Side-chain replacements in a minibinder against an L,D-transpeptidase

The target was an L,D-transpeptidase from Actinomycetota.

Target sequence: MRLVVSRSRYRATLFDRGRVIWTSPIGVGAPSTPTPAGAFWVREKFRVTTLGGSFGPRAIGTSNYSTLSDWPGGGVIGLHGTNEPDLIPGRPSHGCIRIPNQAITRLYDLLPIGTPITIG

Starting binder sequence: MKRVTLPEGYEVDLFYEKNDRWAFEAVDPSLTDAQVERIARFIERKYRATVMAMITPDGRAKFFATR

Structure prediction before any mutation:
Amino acid sequence: MRLVVSRSRYRATLFDRGRVIWTSPIGVGAPSTPTPAGAFWVREKFRVTTLGGSFGPRAIGTSNYSTLSDWPGGGVIGLHGTNEPDLIPGRPSHGCIRIPNQAITRLYDLLPIGTPITIG
Amino acid sequence: MKRVTLPEGYEVDLFYEKNDRWAFEAVDPSLTDAQVERIARFIERKYRATVMAMITPDGRAKFFATR
Repeated sequence: MRLVVSRSRYRATLFDRGRVIWTSPIGVGAPSTPTPAGAFWVREKFRVTTLGGSFGPRAIGTSNYSTLSDWPGGGVIGLHGTNEPDLIPGRPSHGCIRIPNQAITRLYDLLPIGTPITIG
Repeated sequence: MKRVTLPEGYEVDLFYEKNDRWAFEAVDPSLTDAQVERIARFIERKYRATVMAMITPDGRAKFFATR
């Protein structure tokens, strides 16, 4: 399984053995606080219990996501839901990848810990 | 890492404290959702901060606080 993120296309796609099994529009980092490119992997998955918050219902912790911040809530959690779905697609964040709440809930159920993530 | 005692005997480990932001991990690995919300409210009061509470699939809770 492999998760592919395109910043220029504002889209994330999950491949299982080359077959698309999930895809979504996404929000990425603003030009001044860009989402980093590179190779990462799924380190942690979280169910978010604080309802209505900016992270939405699910969050994905990634490997070495950001050198821009050592704040775990922003620099360790690389993908999450949103309470601002109207800003997707776009560049609204400080580096995190924002995913619509229904889409990230499905992704969470599909996505094994350790899955490779490519951000282009 | 610093252990913080909260009301009702709850304990969390503080593993980040910088620039009016905090991160905690619950010491008890098997908290209910209600207990997680209760801890989050205690942290909000103690640090005068907004708290996001999250649970891994194996039941470990983390709390991310920002002022």

All structures and changes in binding described here were predicted by computation, and none was measured.

The first mutant combined Thr56Val, Pro57Val and Lys62Arg. In the starting binder, the initial baseline, Thr56 in the fourth strand and Lys62 in the fifth lay against target Phe46. Lys62 also formed a salt bridge with target Glu44, and Pro57, in the intervening loop, rested on target Lys45. The combination was predicted to weaken binding greatly. No reliable bound structure emerged, and the loss could not be assigned to any one replacement.

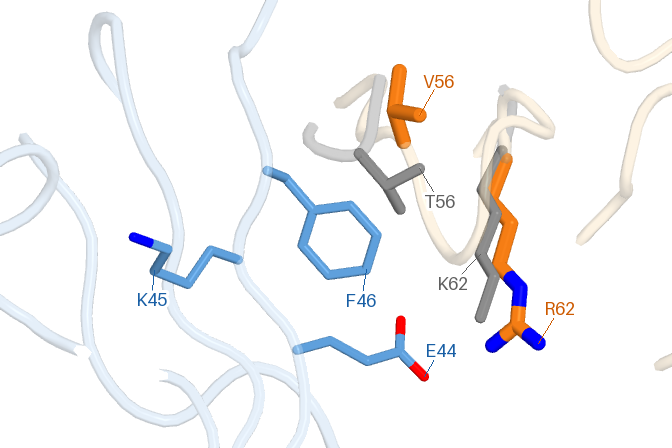
Lys62Arg and Thr56Val overlaid on the baseline pose near target Glu44, Lys45 and Phe46, with old side chains gray, new ones orange and target residues blue. In every panel, a dashed line is a polar contact in that particular model; the discussion ignores those that don't recur across predictions.

Tyr16Val, Ala23Gln and Lys62Pro were introduced together. Tyr16, in the binder's second strand, hydrogen-bonded to target Asp70 and lay along Trp71 and Pro72, which binder Ala23 only grazed; Lys62 paired with target Glu44. Binding was predicted to weaken sharply, and the complex could not be modelled with confidence. Valine cannot supply tyrosine's hydroxyl, and proline tends to disrupt strands, so either may have contributed.

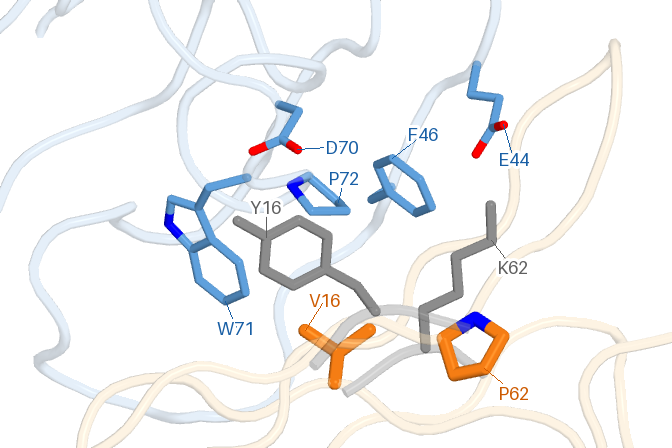
Tyr16Val and Lys62Pro overlaid on the baseline pose near target Glu44, Phe46, Asp70, Trp71 and Pro72.

Ile55Glu altered a fourth-strand residue whose backbone paired with target Arg47 and whose side chain met target Thr49. It was predicted to weaken binding, and its placement on the target was uncertain. Isoleucine's branched, nonpolar side chain probably supported the strand pairing better than glutamate did.

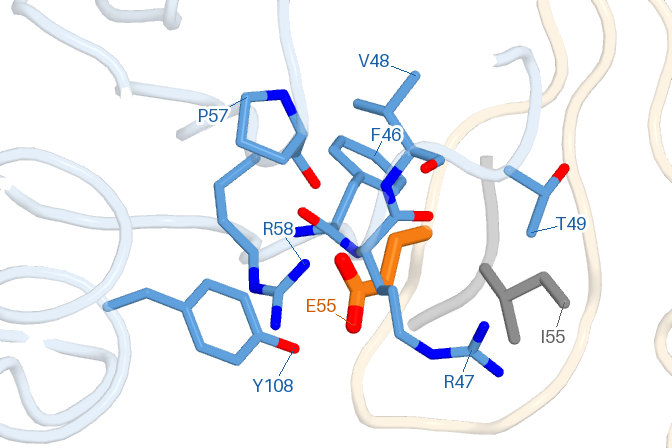
Ile55Glu overlaid on the baseline pose near target Phe46, Arg47, Val48 and Thr49.

Met54Gly removed a fourth-strand side chain that reached target Phe46, Val48, Phe55, Ala59 and Ile77. This mutant was predicted to strengthen binding greatly and became the baseline. Gly54 only skimmed target residues 46 to 49, and the binder shifted. Its Phe64 left target Trp71 and gained Phe46, its Arg21 reached Gly73, and its Tyr16 lost Pro72. Despite its many contacts, methionine may have been too bulky to let the surrounding surfaces settle together.

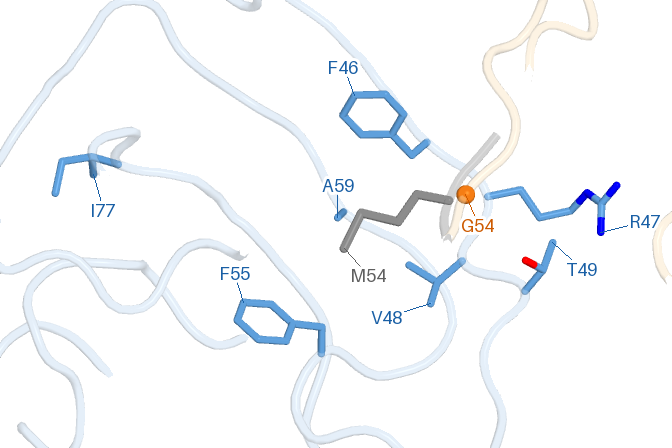
Met54Gly with target Phe46, Arg47, Val48, Thr49, Phe55, Ala59 and Ile77.

Phe64Gln replaced a fifth-strand ring that now lay against target Phe46 and Pro72. The prediction was for weaker binding. Gln64 made no persistent contact, and binder Arg21 lost target Gly73. A flexible amide was probably a poor substitute for an aromatic ring on this nonpolar surface.

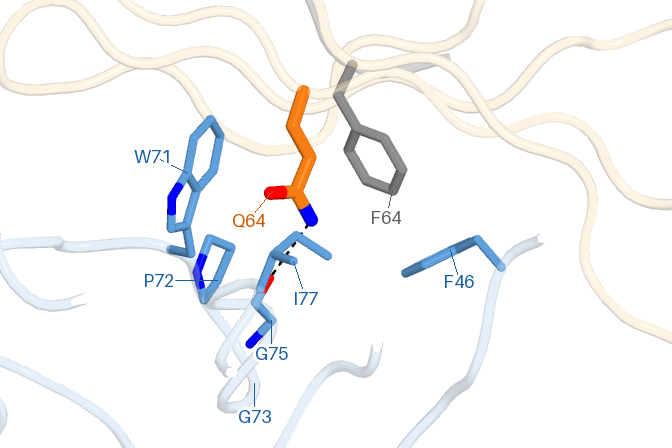
Phe64Gln near target Phe46, Trp71, Pro72, Gly73 and Ile77.

Met52, in the binder's fourth strand, touched target Val48 and Pro72. Met52Lys was predicted to weaken binding. The lysine hydrogen-bonded to target Ser54 and leaned on Phe55 instead, while binder Arg21 lost target Gly73. The charge apparently drew the side chain toward a polar partner, which did not make up for the lost hydrophobic packing.

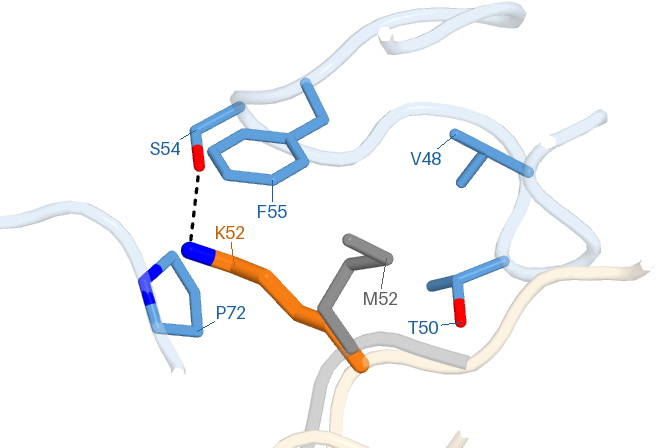
Met52Lys with target Val48, Ser54, Phe55 and Pro72.

Lys62Ala shortened the binder side chain that bridged to target Glu44 and lay across Phe46. Predicted binding weakened. Ala62 still touched Phe46, which pointed to the missing salt bridge as the likely cause.

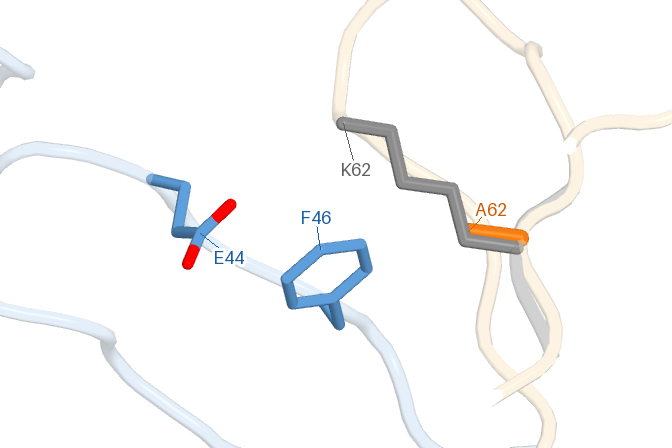
Lys62Ala with target Glu44 and Phe46.

Met52Trp and Thr56Tyr placed aromatic rings on the fourth strand, where Met52 had met target Val48 and Pro72, and Thr56 had met Phe46. The pair was predicted to weaken binding substantially. Trp52 contacted target Phe46, Val48 and Phe55, and Tyr56 lay against Phe46 and hydrogen-bonded to Glu44. Binder Lys62, however, lost its salt bridge to Glu44, and Arg21 lost target Gly73. The larger rings may have displaced more useful interactions than they added.

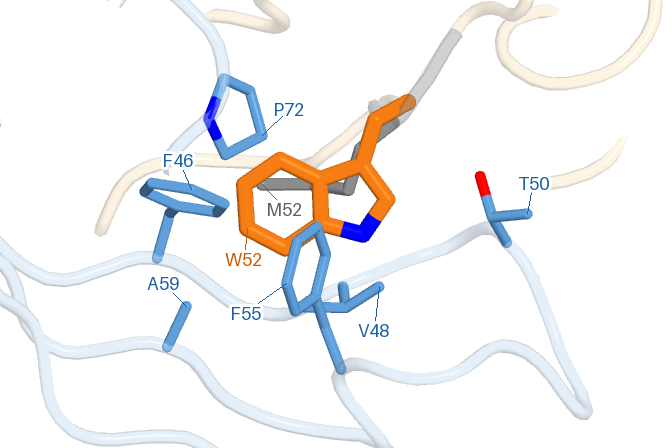
Met52Trp with target Phe46, Val48, Phe55 and Pro72.

Pro57Ala changed the binder loop residue resting on target Lys45. A large weakening of binding was predicted. Ala57 gained a backbone hydrogen bond to Lys45 but no longer packed against it, and binder Arg21 again lost target Gly73. A methyl group may have been too small to seat this loop.

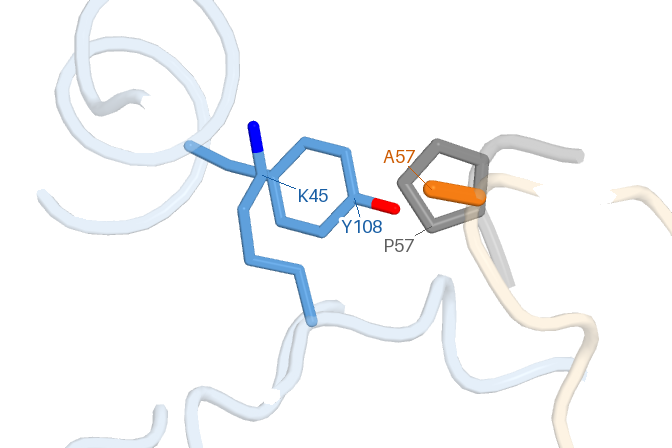
Pro57Ala with target Lys45 and Tyr108.

Val36Ile, Val51Leu and Thr66Ser altered the fringe of the interface. Val36, in the binder's helix, brushed target Thr49, while the strand residues Val51 and Thr66 brushed target Thr50 and the Pro72–Gly73 segment, respectively. Together they were predicted to weaken binding. Ile36 and Leu51 remained marginal, and Ser66 had no lasting contact. These small differences did not explain the result.

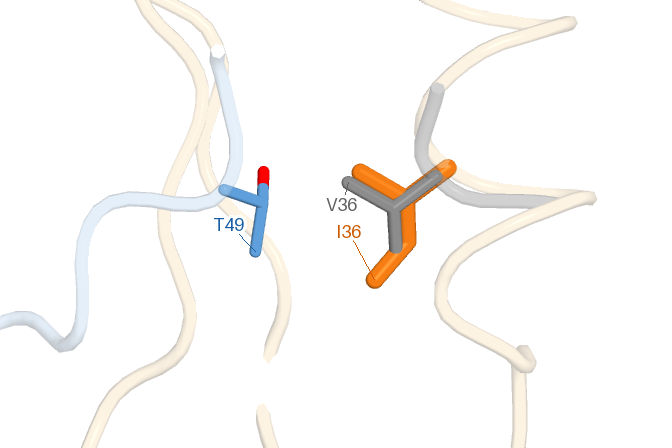
Val36Ile beside target Thr49.

Val36Ala trimmed the same helix residue at the edge of target Thr49. It was predicted to leave binding essentially unchanged and was not retained. Ala36 still grazed Thr49. Elsewhere, binder Met52, Ile55 and Lys62 gained packing on target Ile77, Arg47 and Glu44, respectively, while Phe64 lost Pro72. The valine evidently contributed little.

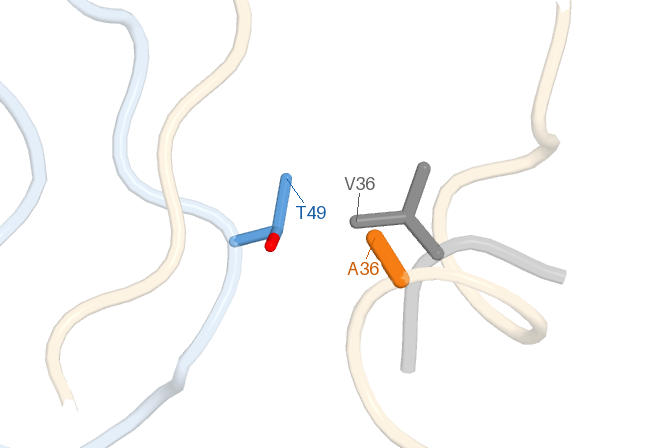
Val36Ala beside target Thr49.

Ala53Arg lengthened a fourth-strand residue whose backbone hydrogen-bonded to target Thr49. Weaker binding was predicted. Arg53 kept the backbone pairing and also bonded to target Thr50, but binder Asp33 lost its salt bridge with target Arg47, and binder Ile55 lost Thr49. The long, cationic side chain may have crowded this region or competed for Asp33.

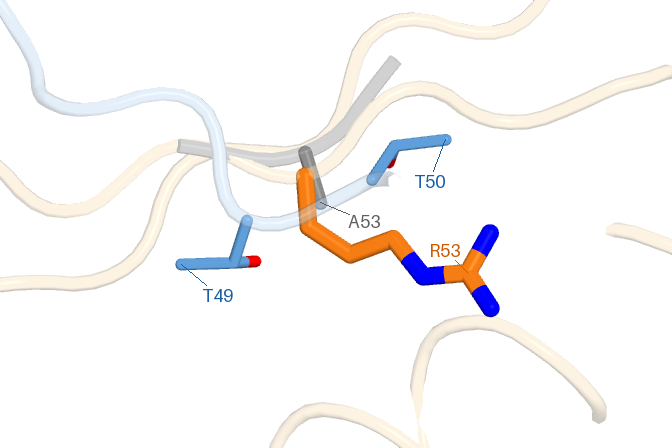
Ala53Arg with target Thr49 and Thr50.

Arg21Thr was combined with Val36Leu. Arg21, in the binder's third strand, lay on target Gly73, and Val36 was just within reach of target Thr49. The mutant was predicted to strengthen binding, and both replacements entered the baseline. Thr21 lightly touched target Gly73, Gly74 and Val76, and Leu36 remained peripheral. Binder Phe15 and Tyr16 gained target Tyr65, Met52 gained Ile77, and Phe64 lost Pro72. A shorter residue at 21 may have let the sheet settle against the glycine-rich target loop, although neither replacement was tested alone.

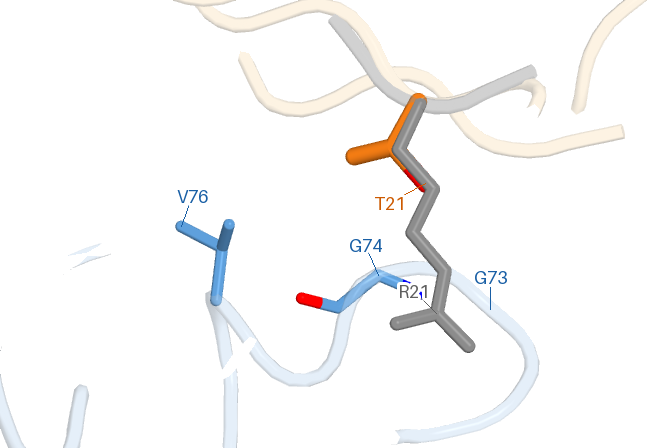
Arg21Thr near target Gly73, Gly74 and Val76, with the previous binder overlaid on the new pose.

Leu36Thr, Lys46Arg and Pro57Thr were then made together. Leu36 grazed target Thr49, binder Lys46 in the same helix had no consistent partner, and Pro57 rested on target Lys45. Binding was predicted to strengthen, and all three were carried forward. Thr36 hydrogen-bonded to target Thr49, Thr57 preserved the packing on Lys45, and binder Arg46 stayed clear of the target. Binder Tyr16 exchanged target Tyr65 for a hydrogen bond to the Gly74 backbone. The new polar contacts plausibly helped, but individual contributions were unresolved.

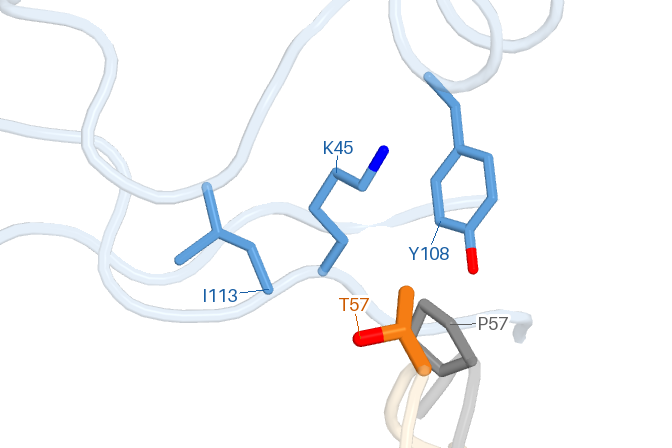
Pro57Thr with target Lys45, Tyr108 and Ile113.

Tyr16Thr, Thr50Leu and Met52Lys formed the next mutant. In the baseline, Tyr16 covered target Gly73 and Gly74 and bonded to the latter's backbone, binder Thr50 skimmed target Ser54 and Phe55, and Met52 nestled among target Phe46, Val48, Phe55 and Ile77. The set was predicted to weaken binding severely and gave no dependable pose. Lys52 had been unfavorable alone on an earlier baseline, and losing tyrosine's reach may have compounded its effect.

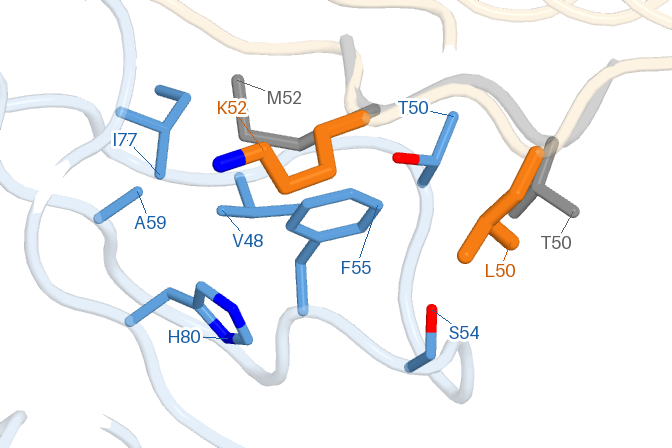
Met52Lys and Thr50Leu overlaid on the baseline pose near target Val48, Ser54, Phe55 and Ile77.

Thr21Gln and Phe64Tyr changed binder residues that lay, respectively, on target Gly73 and on Val76 and Ile77. Predicted binding weakened markedly, and the binder moved. Gln21 met target Trp71, while Tyr64 hydrogen-bonded to Glu44 and touched Phe46, Trp71 to Gly73, and Val76. Binder Phe15 and Tyr16 returned to target Pro72 and Asp70, giving up Tyr65 and Gly74, and Met52 lost Ile77. Either replacement could have pushed the sheet back toward its less favorable starting arrangement.

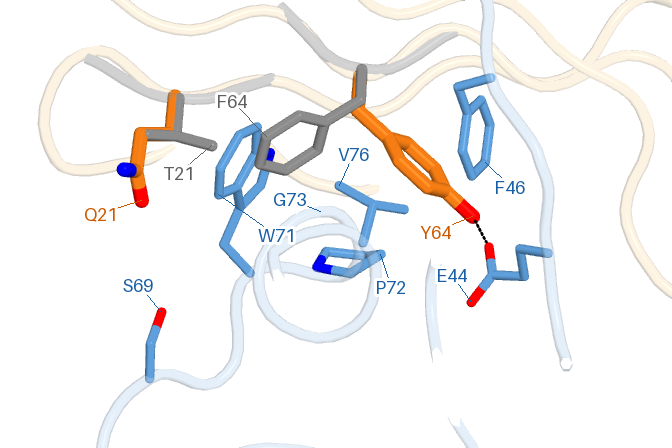
Phe64Tyr and Thr21Gln near target Glu44, Phe46, Trp71, Pro72, Gly73 and Val76, with the baseline binder overlaid on the new pose.

Ala40Gly accompanied Ile55Met. Ala40, in the binder's helix, brushed target Thr50, and Ile55 engaged target Arg47 through both backbone and side chain. The two were predicted to weaken binding greatly, leaving the complex poorly defined. Glycine may have loosened the helix, and unbranched methionine may have supported the strand less well.

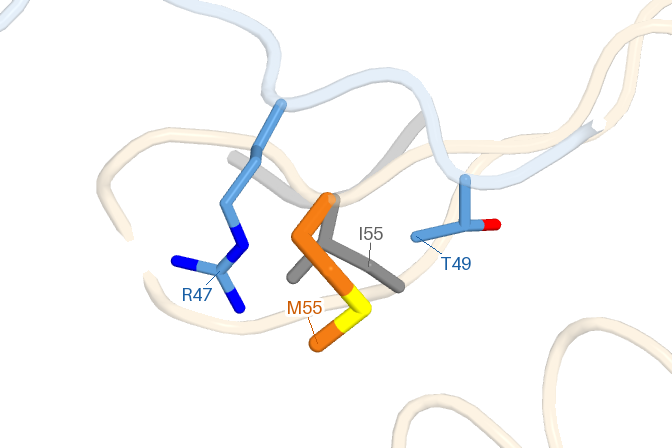
Ile55Met overlaid on the baseline pose near target Arg47 and Thr49.

Ile55Ser changed only the residue paired with target Arg47. It was predicted to weaken binding considerably. The binder adopted a different pose, with the Ser55 backbone bonded to target Lys45 instead. Together with the glutamate and methionine results, this suggested that isoleucine helped hold the strands in register.

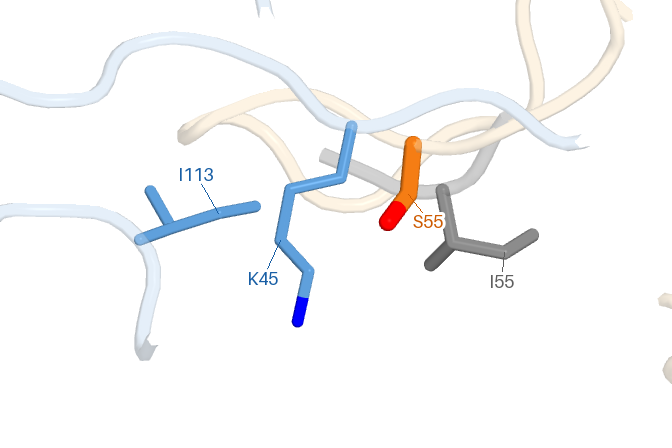
Ile55Ser near target Lys45 and Ile113, with the baseline binder overlaid on the new pose.

Thr56Tyr, now made alone, enlarged the fourth-strand residue resting on target Phe46. It was predicted to weaken binding. Tyr56 lay against target Glu44 and Phe46, binder Thr57 gained a backbone bond to Lys45, and binder Met52 and Phe64 reached Pro72. However, binder Phe15, Tyr16 and Met52 lost target Tyr65, the Gly74 backbone and Ile77, respectively. The ring probably disturbed the fit across the sheet.

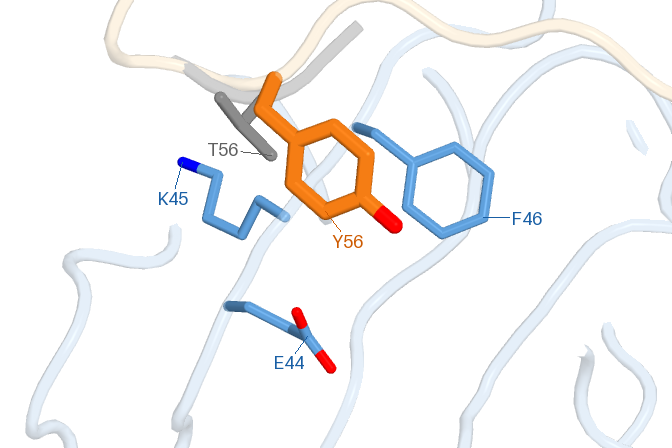
Thr56Tyr with target Glu44, Lys45 and Phe46.

The best design overall carried Arg21Thr, Val36Thr, Lys46Arg, Met54Gly and Pro57Thr. It had a confidently modelled interface and was predicted to bind much more strongly than the starting binder.

Final binder sequence: MKRVTLPEGYEVDLFYEKNDTWAFEAVDPSLTDAQTERIARFIERRYRATVMAGITTDGRAKFFATR

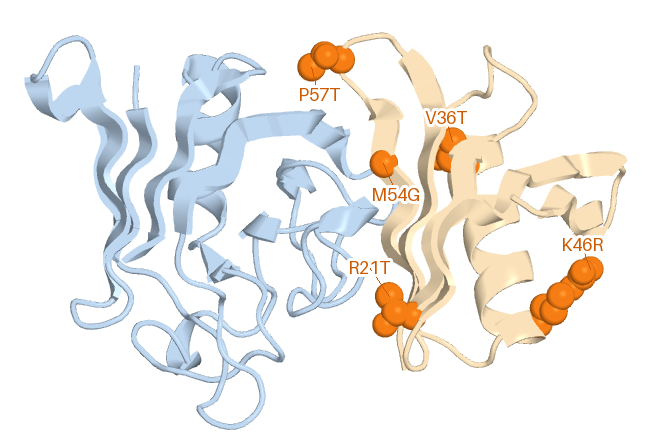
The final complex, with the target pale blue, the binder pale orange and side chains that differ from the start shown as orange spheres.

The predictions favored a binder strand paired with target Arg47 and Thr49 through the backbones of a small Ala53 and a branched, nonpolar Ile55. Glycine at binder position 54, facing the target's hydrophobic patch, gave the clearest gain. Flanking nonpolar side chains covered that surface, Met52 on target Phe46, Val48, Phe55 and Ile77, and Phe64 on Val76 and Ile77. Compact threonines at binder positions 21, 56 and 57 suited target Gly73, Phe46 and Lys45, while aromatic Phe15 and Tyr16 reached target Tyr65 and Gly74. Around the rim, binder Lys62 and Arg60 paired with target Glu44, Asp33 paired with Arg47, and Thr36 hydrogen-bonded to Thr49.

The predictions disfavored added bulk at binder positions 53 and 56, lysine at 52, polar residues at 55, glutamine at 64, and alanine at 57 or 62. Extra contacts at one position often came with weaker predicted binding when established ones elsewhere were lost.